The target is a bacterial LysR substrate binding domain-containing protein.

Target sequence: MALRYGSSTDANIYGLKICNVPRFVCATQEYIDKHGEPLHPHDLPCHNGLVYQLSDIIHDVWEFSKDGMDFKIKVSENRASNDGDLVRRWCVAGQGIASKSGLDMPNELLNDRVVRLLPDFELKPTELWFIFPSRQSITPVAQLLRDMLRKKTAEVLHSLIEKGLVDKSVLL

Starting minibinder sequence: MSKEEQERVLQQILDESKEEFKPPVLEWLNVLRRAVPVLQIESPEELLEMGRMIYKQLVADYKAKQ

In silico complex, binder last:
Amino acid sequence: MALRYGSSTDANIYGLKICNVPRFVCATQEYIDKHGEPLHPHDLPCHNGLVYQLSDIIHDVWEFSKDGMDFKIKVSENRASNDGDLVRRWCVAGQGIASKSGLDMPNELLNDRVVRLLPDFELKPTELWFIFPSRQSITPVAQLLRDMLRKKTAEVLHSLIEKGLVDKSVLL
Amino acid sequence: MSKEEQERVLQQILDESKEEFKPPVLEWLNVLRRAVPVLQIESPEELLEMGRMIYKQLVADYKAKQ
């Protein structure tokens, strides 16, 4: 059993949904002051991309929407890692622009160490799931841990909503 | 919380568990370990409380199957 990001359509195995997860394109103000602020997703290929890579799969295509229109942008990867915490640390160090979950660096967003970019465009949100190999493994202890995880993630999401980074609809 | 503190807390929960429950307790503690950095669990006390609640529920689930 594991915690996994994924849409409900990707969860063909047994799962308990924890929460909806907003995603952000982020950088430090220092990076933006030096390299300029992107004003449209099409500007992103001109910037230093900080991307996640799992095995041979590079997650360098970022999907945005605005007013019912979709944008798939292949960013220019300057750095790639299979360690999401390293991608976060690169972003916080001002090395480029990253696409991250709102649960991955909430404190850095809340204290303005990093800023959300392209606020008028929605990066495709995801979901956090608790997944199991069988329905029989979804026991009362699994449901207890689900409730604990839901409480903690809700606290983070409420802080992001209060900061104005996330719409309250994420809680639905 | 440092990674060393986190592992001491998780080991304490495992040591407090009865021998017959240590394998399933360890499985659940591994899930909790993976949750710590994502969920910003910052205090050893919070982690210890969560682990103890998991243990109690796991024992209760086992007894309910008897």
């Amino acid at each position: 059993m594991a915690l996994r990001y994924g849409s409900s359509t990707d969860a063909n195995i047994y799962g308990l949904k924890i929460c909806n997860v907003p995603r952000f394109v982020c950088a430090t103000q220092e990076y933006i002051d030096k390299h300029g602020e992107p004003l449209h997703p099409h500007d992103l290929p001109c910037h230093n991309g900080l991307v996640y890579q799992l095995s041979d799969i590079i997650h360098d295509v970022w999907e945005f929407s605005k007013d019912g229109m979709d944008f798939k942008i292949k960013v220019s990867e300057n750095r790639a890692s299979n360690d999401g915490d390293l991608v976060r640390r690169w972003c916080v160090a001002g090395q480029g622009i990253a696409s991250k979950s709102g649960l991955d660096m909430p404190n850095e967003l809340l204290n303005d160490r990093v800023v959300r970019l392209l606020p008028d465009f929605e990066l495709k949100p995801t979901e956090l799931w608790f997944i199991f190999p069988s329905r029989q493994s979804i026991t009362p202890v699994a449901q207890l841990l689900r409730d604990m995880l839901r409480k903690k993630t809700a606290e983070v999401l409420h802080s992001l909503i209060e900061k104005g980074l996330v719409d309250k609809s994420v809680l639905l | 919380m440092s990674k060393e503190e986190q592992e001491r807390v998780l080991q304490q929960i495992l040591d407090e568990s009865k021998e017959e429950f240590k394998p399933p307790v360890l499985e659940w503690l591994n899930v909790l370990r993976r949750a710590v950095p994502v969920l910003q669990i910052e205090s050893p006390e919070e982690l210890l409380e969560m682990g103890r609640m998991i243990y109690k529920q796991l024992v209760a689930d086992y007894k309910a199957k008897q």

All structures and outcomes here are computed predictions, untested by experiment.

Q: What happens on mutating the binder's alanine 64 to lysine?

A: Predicted binding is about the same, so the starting design remains the baseline. Position 64 lies in the binder's fourth helix, where neither side chain keeps steady contact with the target.

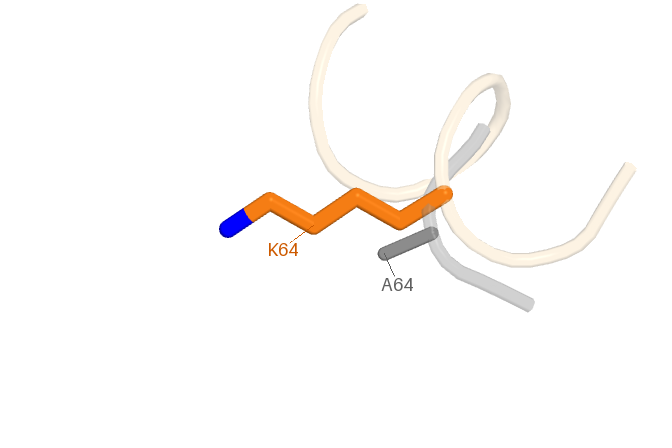
Alanine 64 (gray) to lysine (orange), with no target residue (otherwise blue) near enough to draw. Only one of the repeated predictions is pictured each time, with dashes for its possible hydrogen bonds; only those that persist from model to model count as bonds in the text.

Q: What about tryptophan 28 to methionine together with aspartate 61 to tyrosine?

A: This variant ranks far worse and is dropped. In the second helix, Trp28 rests against target Met1, Phe130, Val141, Ala142 and Leu145, whereas methionine holds none of them. In the fourth helix, Tyr61 still touches target Pro140 but loses the aspartate's hydrogen bond to the backbone of target Val141. Either mutation could be responsible.

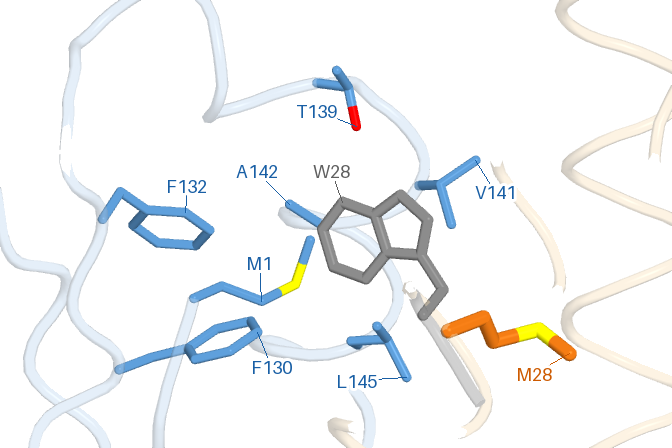
Tryptophan 28 to methionine, with target Met1, Phe130, Val141, Ala142 and Leu145.

Q: How does glutamate 27 to asparagine fare?

A: Predicted affinity hardly moves, and the baseline stays. The shorter side chain in the second helix lets go of target Met1, while binder Gln40 gains a hydrogen bond to the backbone of target Asp104. The lost contact seems either minor or compensated.

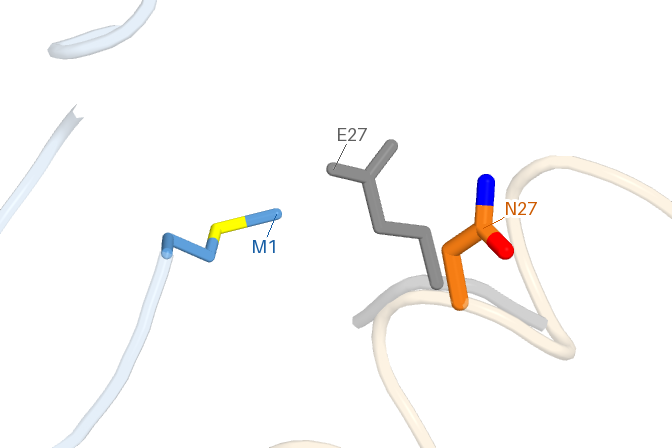
Glutamate 27 to asparagine, beside target Met1.

Q: What follows from leucine 39 to lysine plus glutamine 57 to leucine?

A: The pair is predicted to weaken binding greatly and is discarded. In the baseline, Leu39 of the third helix lies against target Leu149 and Lys152, and Gln57 of the fourth meets target Pro140, Val141 and Leu144. The variant cannot be placed reliably on the target. Putting a positive charge near target Lys152 may be unfavorable, but the two mutations are not separated.

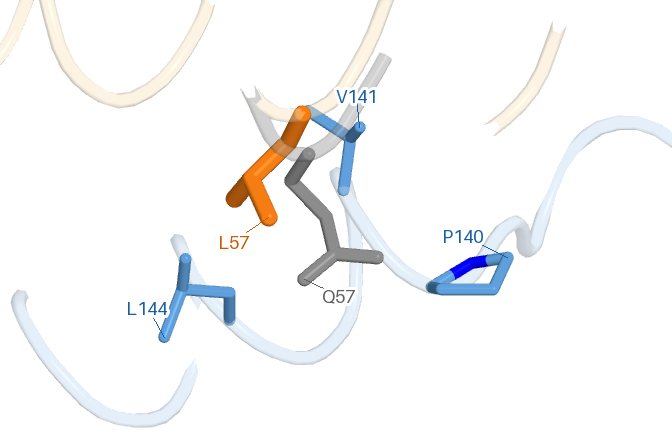
Glutamine 57 to leucine, with target Pro140, Val141 and Leu144.

Q: What does aspartate 61 to leucine do on its own?

A: By the model, this variant is far less likely to bind, so Asp61 stays. The aspartate touches target Pro140 and hydrogen-bonds to the backbone of target Val141; with leucine, no dependable binding arrangement emerges. Backbone NH groups at the start of a helix often welcome an acidic partner, which may explain why a hydrocarbon of similar size suits this spot poorly.

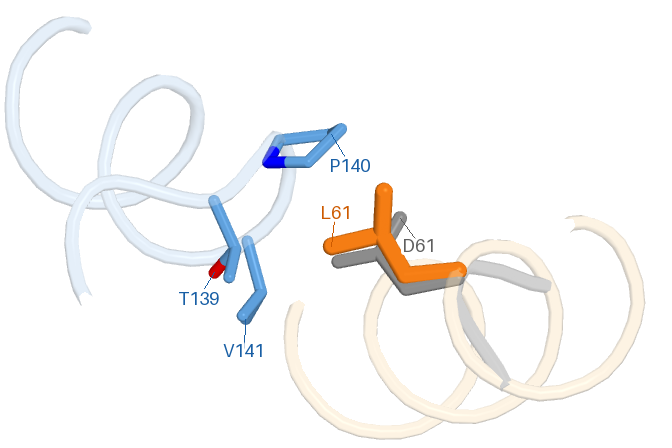
Aspartate 61 to leucine, laid onto the baseline pose beside target Thr139, Pro140 and Val141.

Q: How does tryptophan 28 to asparagine compare with the baseline?

A: It ranks about the same and is not adopted. Of the tryptophan's partners, Asn28 retains only target Met1, while binder Val38 picks up target Leu103. The large ring apparently contributes less than its contacts suggest. This also casts suspicion on Tyr61 in the earlier double mutation.

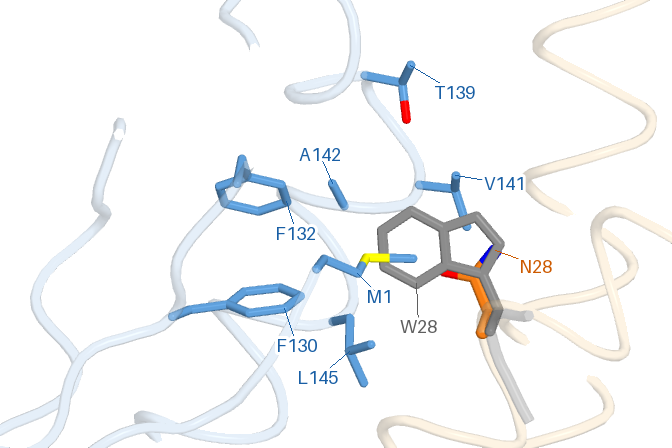
Tryptophan 28 to asparagine, with target Met1, Phe130, Val141 and Leu145.

Q: And tryptophan 28 to tyrosine?

A: Predicted affinity rises, and this variant becomes the baseline. Tyr28 gives up target Phe130 but stays against Met1, Val141, Ala142 and Leu145, adding a hydrogen bond to the backbone of target Ala142. A ring tipped with a hydroxyl plausibly suits this nonpolar patch with its accessible backbone. Binder Val31, Val38 and Gln40 also gain contacts with target Leu3, Leu103 and Val156, respectively, which may contribute.

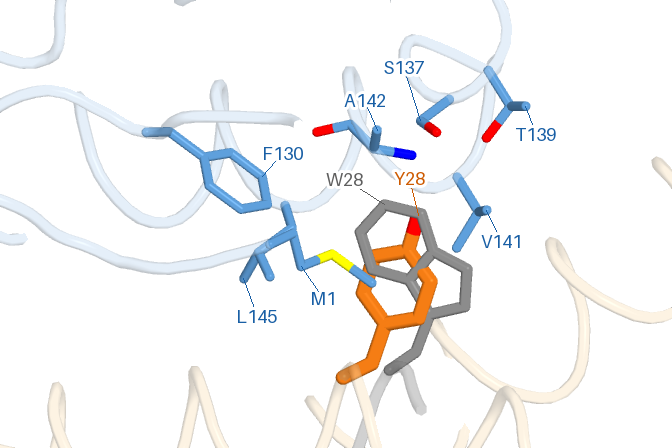
Tryptophan 28 to tyrosine, with target Met1, Thr139, Val141, Ala142 and Leu145.

Q: What is the effect of valine 36 to aspartate?

A: Expected binding is essentially unchanged, and the baseline keeps its valine. Neither residue at this third-helix position engages the target steadily. A new contact between binder Leu32 and target Leu145 brings no evident benefit.

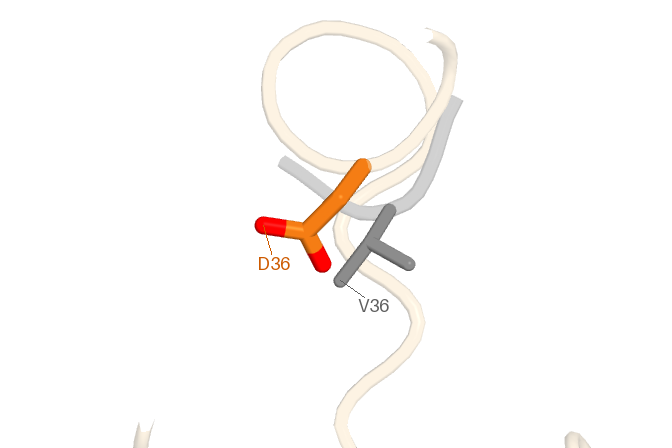
Valine 36 to aspartate, with no target residue near enough to draw.

Q: Where does leucine 39 to phenylalanine rank?

A: It ranks roughly level with the baseline and is set aside. The ring keeps target Leu149 and Lys152 and also reaches Leu3, Ile18, Leu128 and Thr153. However, binder Val38 loses target Leu103, and binder Gln40 loses both target Pro106 and its hydrogen bond to target Asn107. The gains and losses may cancel.

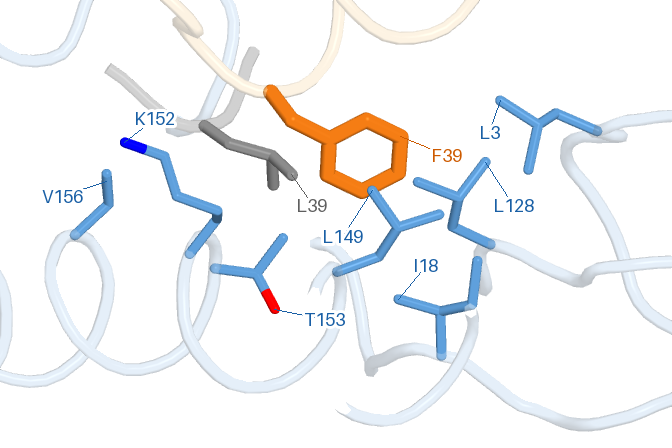
Leucine 39 to phenylalanine, among target Leu3, Ile18, Leu128, Leu149 and Lys152.

Q: What comes of valine 31 to tyrosine with leucine 32 to phenylalanine?

A: The variant is expected to be a much weaker binder and is rejected. Val31, in the second helix, nestles among target Met1, Leu3, Phe130 and Leu145, whereas Tyr31 meets only Met1, hydrogen-bonding to its backbone. Binder Phe32 leans on target Leu145, which the leucine only grazes, but binder Tyr28 loses its hydrogen bond to target Ala142. Together, the rings may be too bulky for the helix to sit as before.

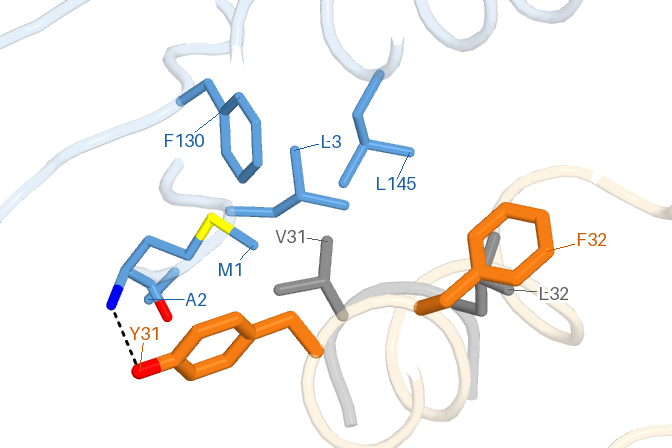
Valine 31 to tyrosine and leucine 32 to phenylalanine, with target Met1, Leu3, Phe130 and Leu145.

Q: How do glutamine 40 to asparagine and glutamate 42 to phenylalanine fare together?

A: They are predicted to strengthen binding, and both enter the baseline. In the third helix, Asn40 trades the glutamine's contacts with target Pro106, Asn107 and Val156 for a hydrogen bond to the backbone of target Asp104. In the following loop, Glu42 merely brushes target Asn107, while Phe42 settles against target Leu149 and Lys152, whose hydrocarbon portions should suit a ring.

The binder also shifts. Its Tyr28 gains a hydrogen bond to target Thr139, its Ala35 reaches target Leu3, and its Val31 exchanges target Phe130 and Leu145 for Ala2. Neither mutation can be credited alone.

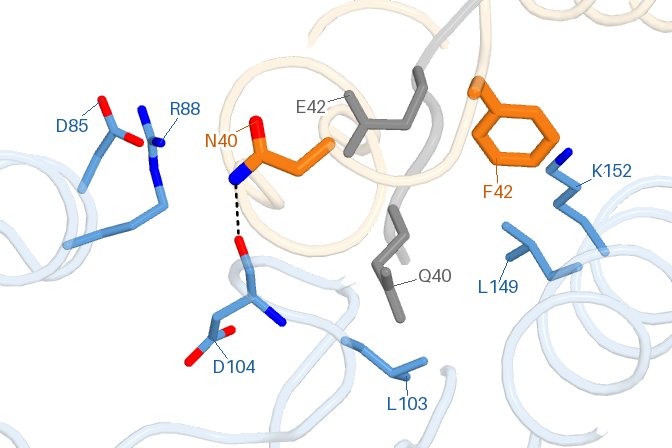
Glutamine 40 to asparagine and glutamate 42 to phenylalanine, with the old binder laid onto the new pose near target Arg88, Asp104, Leu149 and Lys152.

Q: What happens with glutamate 27 to valine and alanine 35 to methionine?

A: Predicted affinity falls sharply, so neither is kept. Binder position 27 loses target Met1, and loop position 35 loses target Leu3. The binder moves, pulling its Tyr28 off target Met1, Thr139 and Val141 and bringing its Arg34 near the likewise positive target Arg88 and Arg89. Since position 27 tolerates asparagine in an earlier baseline, crowding by Met35 is a reasonable but unproven explanation.

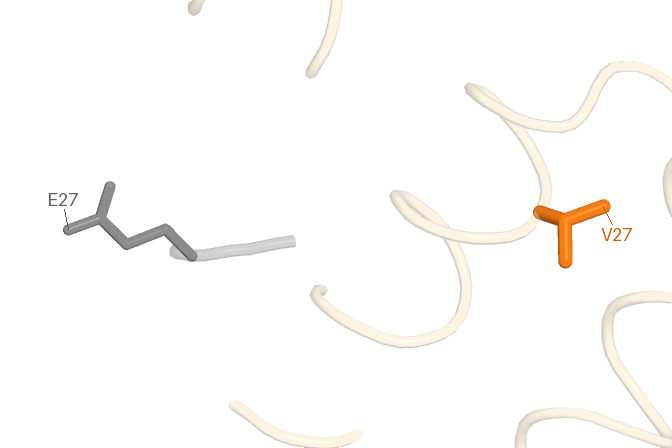
Glutamate 27 to valine, with the old binder laid onto the new pose and no target residue near enough to draw.

Q: What about lysine 3 to methionine, isoleucine 41 to leucine, isoleucine 54 to lysine and leucine 58 to methionine?

A: The combination ranks far worse, leaving the baseline intact. Binder Lys3, in the first helix, has no lasting target contact, but Ile41 in the third fits against target Leu103, Pro106, Lys152 and Val156. In the fourth, Ile54 and Leu58 touch target Met148 and Val141, respectively. A charged Lys54 facing a nonpolar surface could be costly, although without a trustworthy pose the cause stays open.

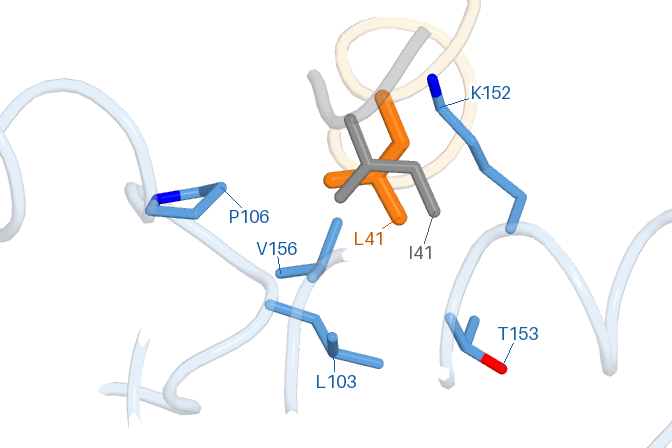
Isoleucine 41 to leucine, with target Leu103, Pro106, Lys152 and Val156.

Q: What results from valine 36 to aspartate, proline 37 to phenylalanine, leucine 39 to phenylalanine and aspartate 61 to glutamate?

A: This variant is expected to be a stronger binder, and all four mutations join the baseline. Where binder Pro37 touches target Tyr5, Phe37 reaches a hydrophobic cluster of target Leu3, Leu103 and Leu128. Binder Asp61 touches only target Pro140 in the outgoing baseline; the longer Glu61 also meets target Val141 and restores the hydrogen bond to its backbone.

Those two mutations look the likeliest contributors, though neither is isolated. Binder Asp36 stays against target Asp85 and sits near the like charge of target Asp83, while binder position 39 has no steady contact before or after.

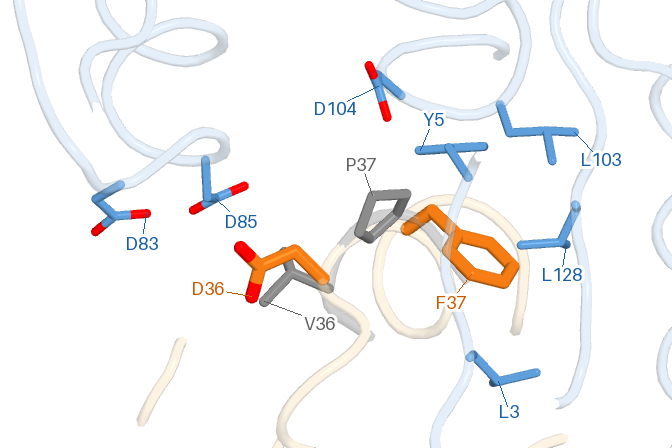
Proline 37 to phenylalanine and valine 36 to aspartate, with target Leu3, Tyr5, Asp83, Asp85, Leu103 and Leu128.

Q: How does the design respond to tyrosine 28 to phenylalanine, phenylalanine 37 to tyrosine, asparagine 40 to glutamine and glutamine 57 to histidine?

A: By the model, it is about as likely to bind, and the baseline stands. Phe28 preserves the tyrosine's packing without its hydrogen bonds, and Tyr37 keeps the target's leucine cluster while adding target Tyr5. Gln40 still touches target Arg88 and Asp104 but loses its hydrogen bond, and His57 retains target Leu144 but not Val141. Binder Glu61 also loses its bond to target Val141. These hydrogen bonds thus appear dispensable here, perhaps because the aromatic packing survives.

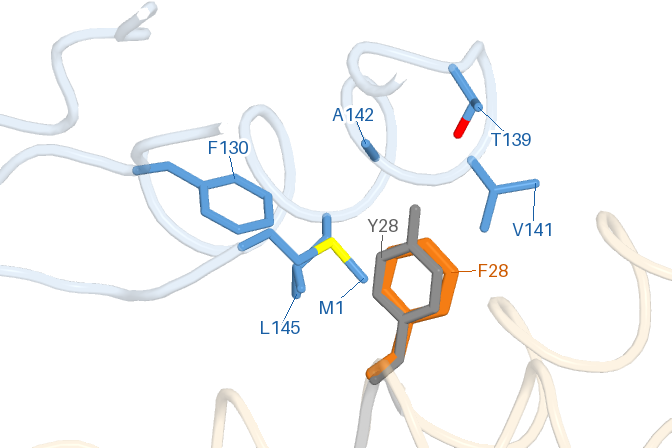
Tyrosine 28 to phenylalanine, with target Met1, Thr139, Val141, Ala142 and Leu145.

Q: What is the effect of lysine 3 to arginine, aspartate 36 to threonine, phenylalanine 37 to valine and phenylalanine 42 to aspartate?

A: The set is predicted to weaken binding and is not carried forward. Neither Arg3 nor Thr36 holds a target contact. Val37 leaves the target's leucine cluster and only skims target Asp85, while Asp42 swaps target Leu149 and Lys152 for a hydrogen bond to target Asn107. Removing both rings probably costs useful hydrophobic packing, though neighboring contacts rearrange too.

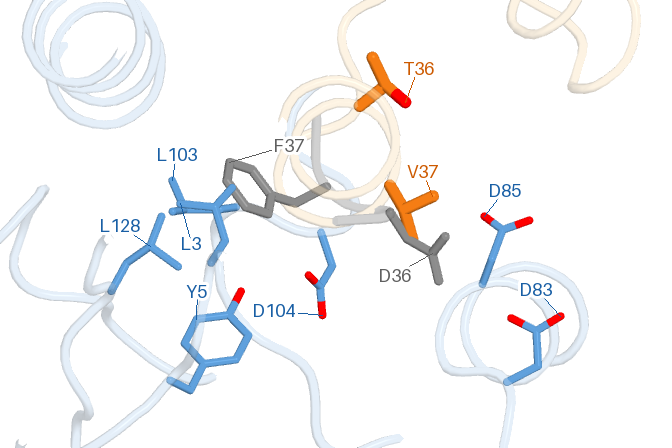
Phenylalanine 37 to valine and aspartate 36 to threonine, with target Leu3, Asp83, Asp85, Leu103 and Leu128.

The best design carries Tyr28, Asp36, Phe37, Phe39, Asn40, Phe42 and Glu61. It ranks far better than the start, and its interface is predicted with confidence.

Final sequence: MSKEEQERVLQQILDESKEEFKPPVLEYLNVLRRADFVFNIFSPEELLEMGRMIYKQLVAEYKAKQ

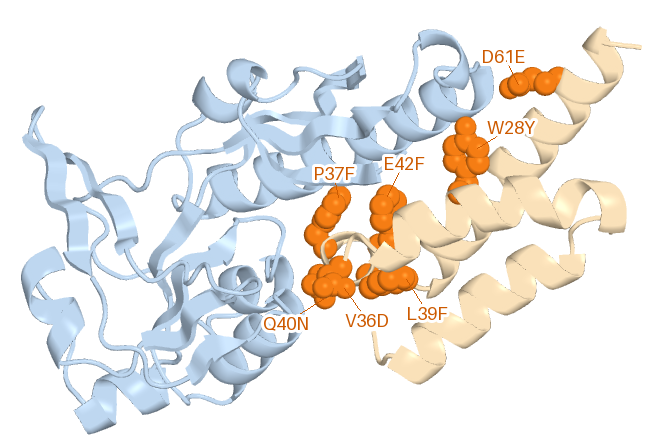
The final complex, with the target pale blue, the binder pale orange and side chains that differ from the start as orange spheres.

The predictions favor a binder that covers this target's nonpolar patches. At binder position 28 they prefer tyrosine, the only mutation to improve the ranking alone, against target Met1, Val141, Ala142 and Leu145; phenylalanine is tolerated in combination. Grouped mutations support an aromatic ring at position 37, for target Leu3, Leu103 and Leu128, and another at 42, for target Leu149 and Lys152. An amide fits position 40 beside target Asp104, and an acidic side chain is favored at 61, by the target helix beginning at Pro140. Binder Ile41, Met50, Met53 and Leu58 supply further hydrophobic contact.

The clearest thing to avoid is leucine at binder position 61. With less certainty, because they come in combinations, the predictions also disfavor tyrosine at 61, added bulk at 31, 32 and 35, lysine at 39 or 54, and loss of the rings at 37 and 42.